# Reshaping a Helical Minibinder, Side Chain by Side Chain

An isoleucine on a β-strand of the target, an amino acid-binding protein from Desulfobacterales, offered a nonpolar meeting point for the first and third helices of a 68-residue minibinder. All structures and binding effects described here came from computational prediction, not from experiments.

Target sequence: MKKVVITIIGPDRPGIIASVSETLFQLECNIENISQTLLQSAFAGIYVVSVPESMDSDELQQAIHSNLSDQHLLVVVMPHHAETRDFNKSPVESFIVTTSGPDQKGLVSKISRVIADHNANITNLAAVFKGGDDPDRNIMVYEIDVPVTTDIGRLSENLKNKASENGLELTLQHKNIFDAVNRI

Starting binder sequence: SNWFDKLSPRNQIKLSAYLPVLEELIRQAKDPEDKREIRRLKRRLERAYRDHDQLEIQEIILEMVDFI

That isoleucine was Ile9. Binder helix 1 also lay against target Thr7, Ile46 and Met78, helix 3 covered target Leu39, and the loop before helix 3 reached target Ala116. Each round made replacements in the parent, the best design up to that point.

## Round 1: Q12L, S16I, A17K

Together, Q12L, S16I and A17K were expected to reduce affinity greatly and were discarded. Binder Gln12 and Ser16 had made little or no contact, whereas Ala17 had rested on target Ile46, with a backbone hydrogen bond to Thr7. Lysine may have been too long and charged for that spot, but the variant could not be placed reliably.

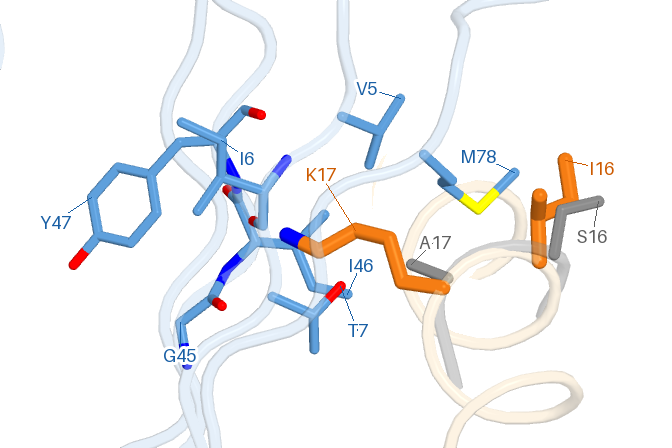
A17K and S16I overlaid on the parent's pose near target Thr7, Ile46 and Met78, with old side chains gray, new ones orange and target residues blue. Here and below, any dashes link polar atoms that lie close in one sampled model; only those that persist from model to model count as bonds in the text.

## Round 2: L25A, L55Y, Q58M

A large predicted reduction in affinity ruled out L25A, L55Y and Q58M. Binder Leu25 and Leu55 had touched target Leu74 and Val108, respectively, and Gln58 had hydrogen-bonded to the backbone of target Leu125. Methionine lacks glutamine's amide, although without a dependable pose the cause remained open.

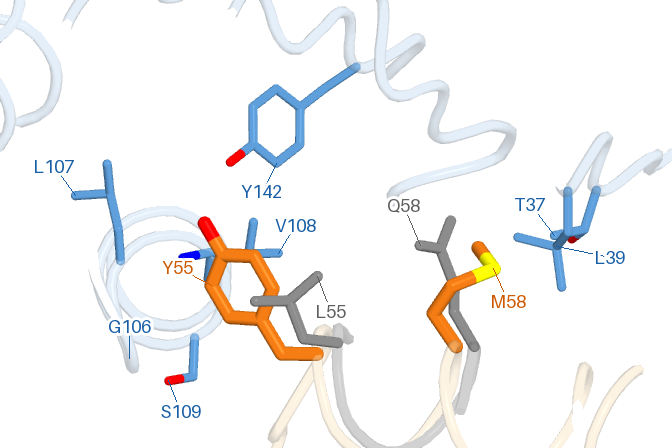
Q58M and L55Y overlaid on the parent's pose near target Leu39 and Val108.

## Round 3: H52G, L55F

H52G with L55F left expected affinity about the same, so the parent stayed. The binder lost the contacts of His52 with target Ala116 and of Leu55 with target Val108, suggesting that neither was essential.

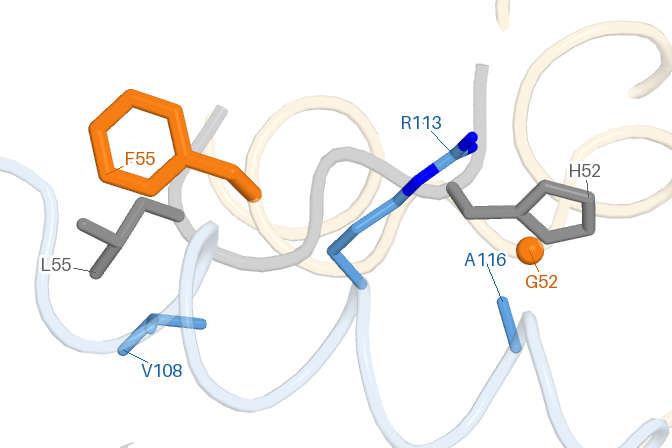
L55F and H52G with target Val108, Arg113 and Ala116.

## Round 4: P9V, V21L, L55V

The combination P9V, V21L and L55V was expected to reduce affinity sharply and was dropped. Binder Pro9 had only grazed target Phe87, and Leu55 had met target Val108, but Val21 had nestled among target Thr7, Ile9 and Val76. Crowding by leucine was one possible explanation, though no trustworthy complex emerged.

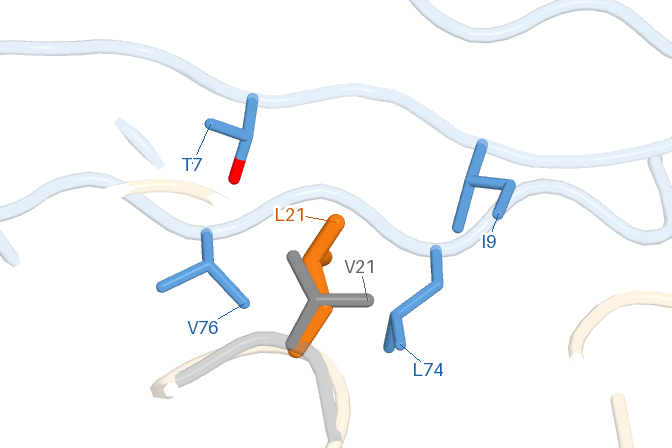
V21L among target Thr7, Ile9, Leu74 and Val76.

## Round 5: D51V

D51V made little difference to predicted affinity and was not kept. Binder Asp51, in helix 2, had formed a backbone hydrogen bond with target Arg113, which valine merely brushed. That bond apparently contributed little.

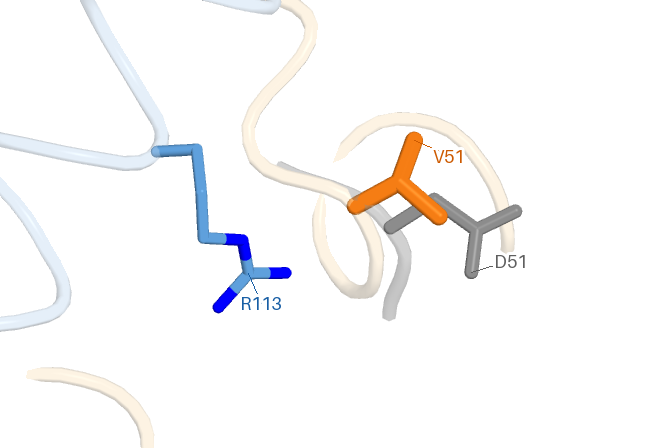
D51V beside target Arg113.

## Round 6: I61F

I61F was expected to reduce affinity, and the parent stood. Binder Ile61, in helix 3, had leaned on target Leu39. An aromatic ring perhaps fitted less well, but the variant's placement was uncertain.

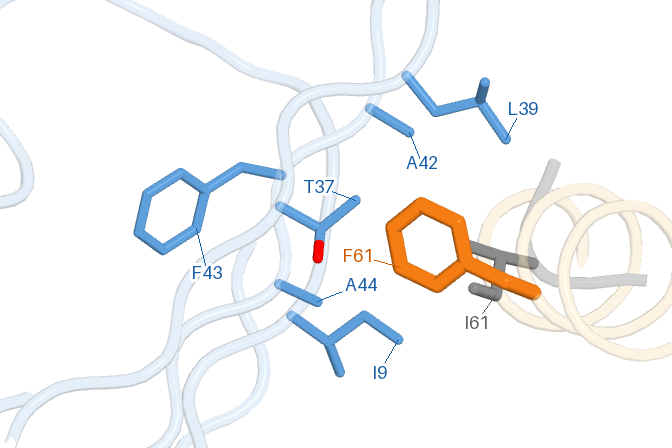
I61F near target Thr37, Leu39 and Ala44.

## Round 7: E24I, H52Y

E24I and H52Y were expected to enhance affinity, and both entered the parent. In helix 1, Glu24 had touched target Leu74; Ile24 instead met Val76, a suitably nonpolar partner. The loop's Tyr52 retained histidine's contact with target Ala116, adding packing against Arg113 and a backbone hydrogen bond to Ser109. Either replacement might have outweighed the losses elsewhere, which included the salt bridge from binder Arg10 to target Asp145.

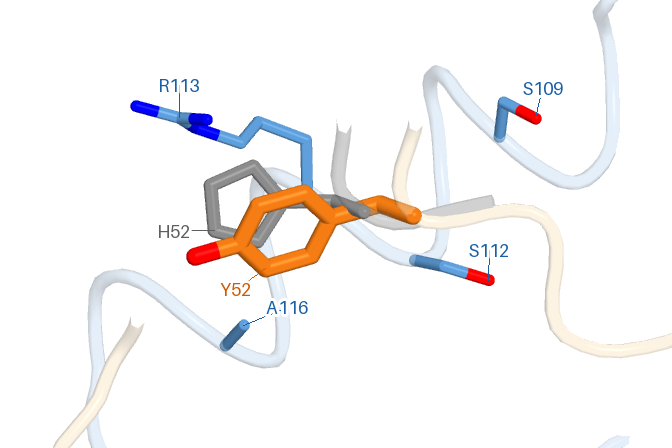
H52Y with target Ser109, Ser112, Arg113 and Ala116.

## Round 8: Y18K

Predicted affinity fell steeply with Y18K, which was rejected. Binder Tyr18, in helix 1, had covered target Ala44 and Ile46. No reliable pose was found for the variant, plausibly because a charged chain could not replace a ring on this nonpolar patch.

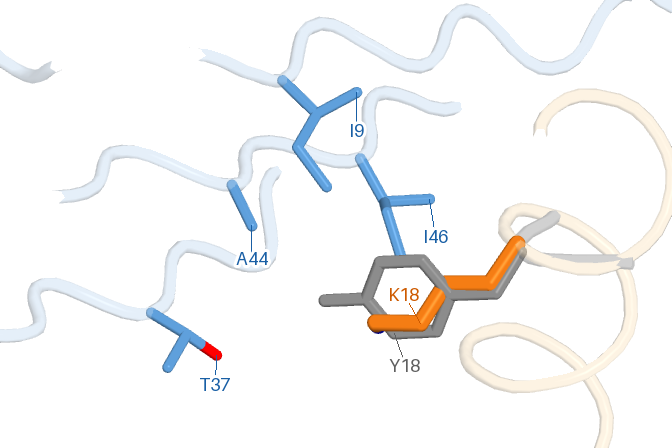
Y18K overlaid on the parent's pose near target Ala44 and Ile46.

## Round 9: S8L, V65M

Pairing S8L with V65M was expected to reduce affinity greatly, so neither was retained. Binder Ser8 had lacked a steady partner, while Val65 had fitted against target Ile9, Gly10, Pro11 and Ala42. The longer methionine was the likelier cause, though the binding arrangement was unresolved.

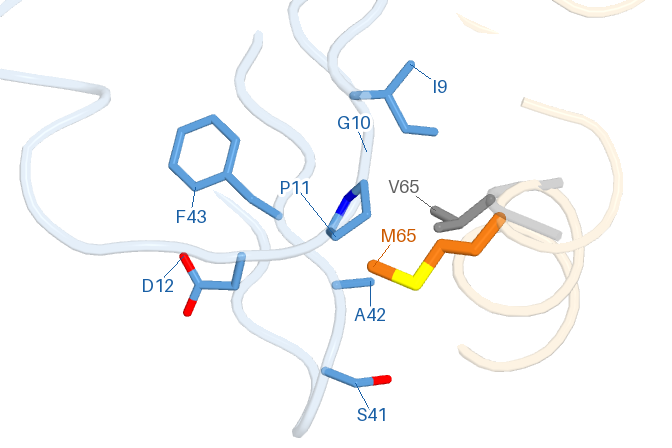
V65M overlaid on the parent's pose near target Ile9, Gly10 and Pro11.

## Round 10: S16E

S16E enhanced predicted affinity and was carried forward. Binder Ser16, in helix 1, had scarcely reached target Thr84. The longer, negative glutamate formed a salt bridge with target Arg85, and binder Gln12 settled against the same arginine. Charge pairing probably explained the gain.

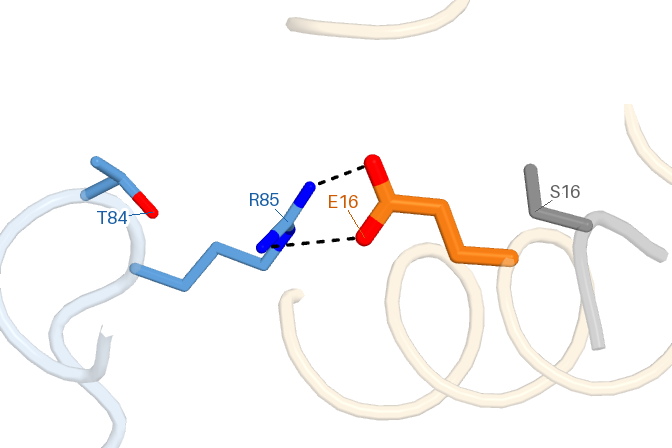
S16E with target Thr84 and Arg85.

## Round 11: R10E

Expected affinity was essentially unchanged by R10E, and the parent remained. This helix 1 position traded a hydrogen bond to target Asn33 for packing against Phe87, an apparently even exchange once shifts elsewhere were included.

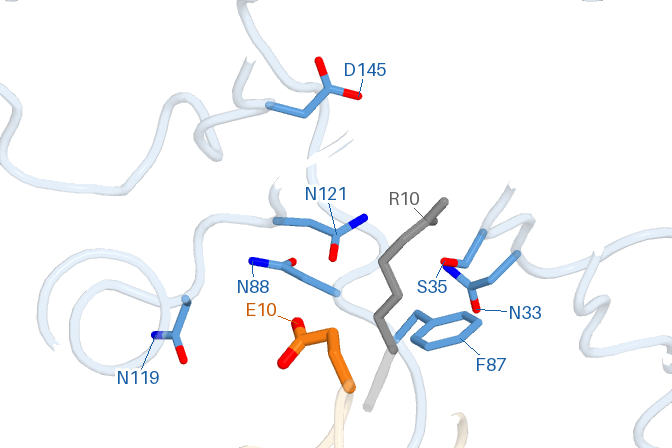
R10E near target Asn33, Phe87 and Asn121.

## Round 12: R10E, P20R, L62K

Combined, R10E, P20R and L62K were expected to enhance affinity, giving a new parent. Binder Glu10 again left target Asn33 for Phe87, but now also hydrogen-bonded to Asn121. Binder Arg20 and Lys62 kept their predecessors' contacts with target Met78 and Leu39. Since R10E alone had been neutral, the gain seemed to require at least one of its companions.

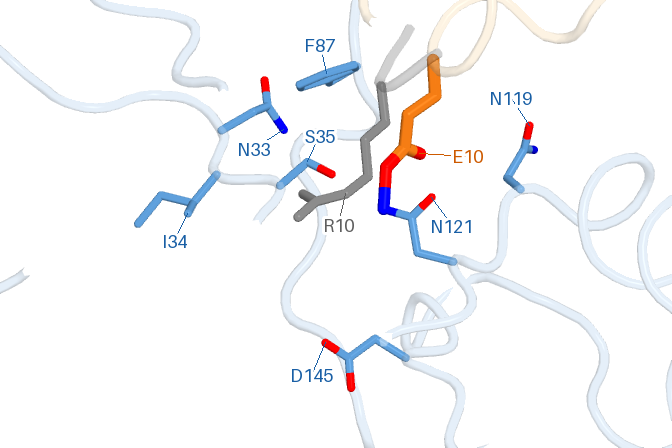
R10E with target Asn33, Phe87 and Asn121.

## Round 13: F4D, P9H, Q12E

F4D, P9H and Q12E reduced predicted affinity and were set aside. Binder Gln12 had rested against target Arg85, which Phe4 and Pro9 had lightly touched. None of the new residues held a steady contact, so adding acids near an arginine did not guarantee a salt bridge.

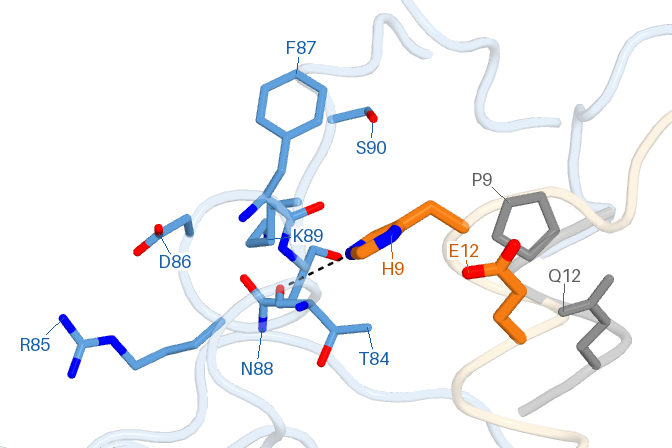
P9H and Q12E near target Arg85, Asp86 and Phe87.

## Round 14: F4L, I61R, K62R

With F4L, I61R and K62R, affinity was expected to drop substantially, and the parent was kept. Binder Leu4 made no lasting contact. Positions 61 and 62 both left target Leu39, the first for Thr37 and the second for a faint touch on Gln40. Losing that nonpolar packing may have been costly.

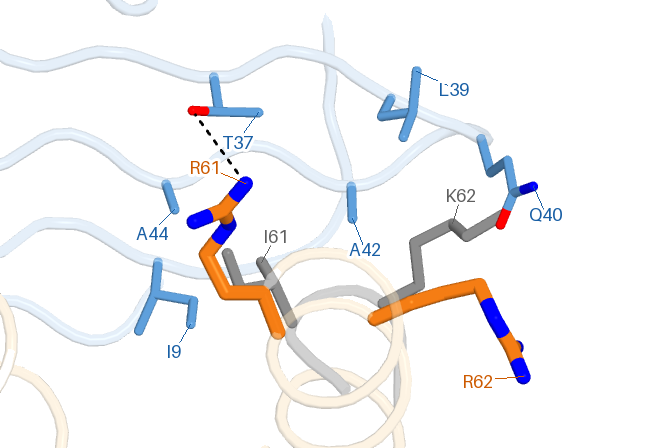
I61R and K62R near target Thr37, Leu39 and Gln40.

## Round 15: V21F

V21F was expected to reduce affinity severely and was not adopted. The ring kept valine's contacts with target Thr7 and Ile9 and added Leu74 and Val76. However, binder Tyr18 lost target Ala44, and binder Val65 lost target Ile9. The extra bulk seemingly disturbed its neighbors' fit.

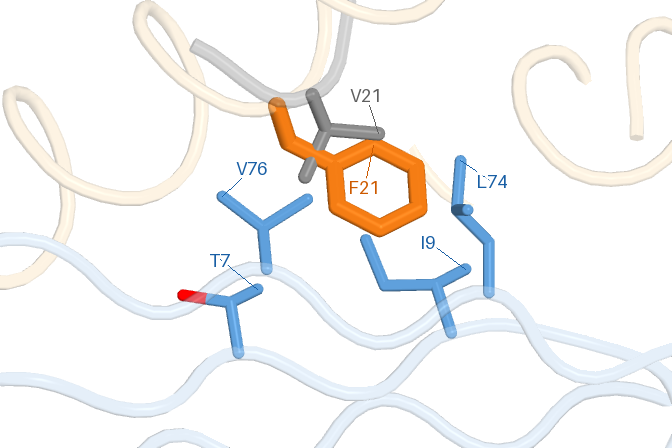
V21F among target Thr7, Ile9, Leu74 and Val76.

## Round 16: E10P, I61F

E10P and I61F brought a large predicted reduction in affinity, and both were discarded. Binder Pro10 still touched target Phe87 but lost the bond to Asn121. Binder Phe61 reached target Ala44 as well as Leu39, while Val65 slipped off target Ile9. I61F had been unfavorable alone, and proline may have compounded the loss.

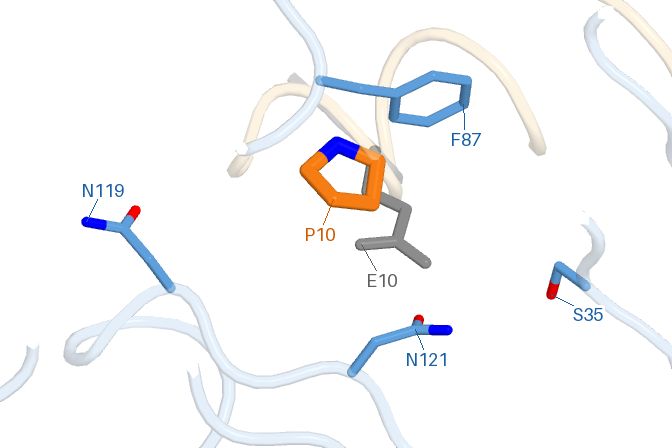
E10P near target Phe87 and Asn121.

## Round 17: Y18V, Y52R, K62G

Y18V, Y52R and K62G were expected to reduce affinity greatly, leaving the parent in place. Binder Val18 hardly reached target Ile46, Gly62 gave up target Leu39, and Arg52 put a positive charge beside target Arg113, where tyrosine had packed. Lost packing and repulsion could both have contributed.

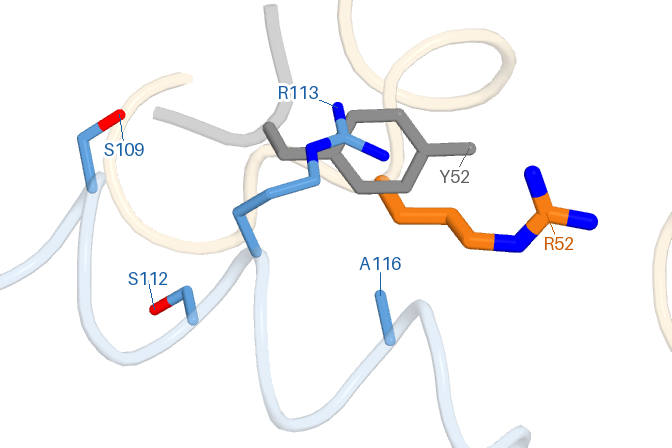
Y52R with target Ser112, Arg113 and Ala116.

## The resulting design

The best design came from round 12. It carried R10E, S16E, P20R, E24I, H52Y and L62K, which together were expected to enhance affinity greatly over the start.

Final binder sequence: SNWFDKLSPENQIKLEAYLRVLEILIRQAKDPEDKREIRRLKRRLERAYRDYDQLEIQEIIKEMVDFI

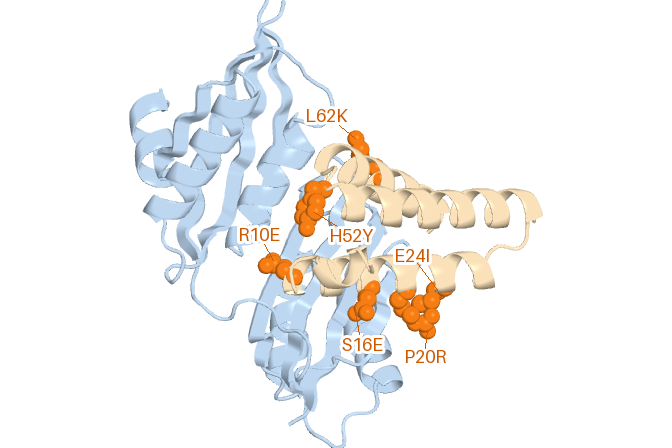
The final complex, with the target pale blue, the binder pale orange and side chains differing from the start as orange spheres.

## What the predictions favored

At the center, the predictions favored closely fitted, largely nonpolar binder side chains: small Ala17 and aromatic Tyr18 on target Ile46, compact Val21 and Val65 on target Ile9, and aliphatic Ile61 on target Leu39.

Around the edge, the clearest preference was for an acid at binder position 16, facing target Arg85. With support only from combined replacements, the predictions also favored hydrogen-bonding Glu10 by target Asn121, nonpolar Ile24 on target Val76 and aromatic Tyr52 against target Arg113, with long side chains at binder positions 20 and 62.

The clearest things to avoid in the binder were phenylalanine at 21 or 61 and lysine at 18. Longer residues at 17 or 65 and arginine at 52 or 61 were also suspect, although none was tested alone.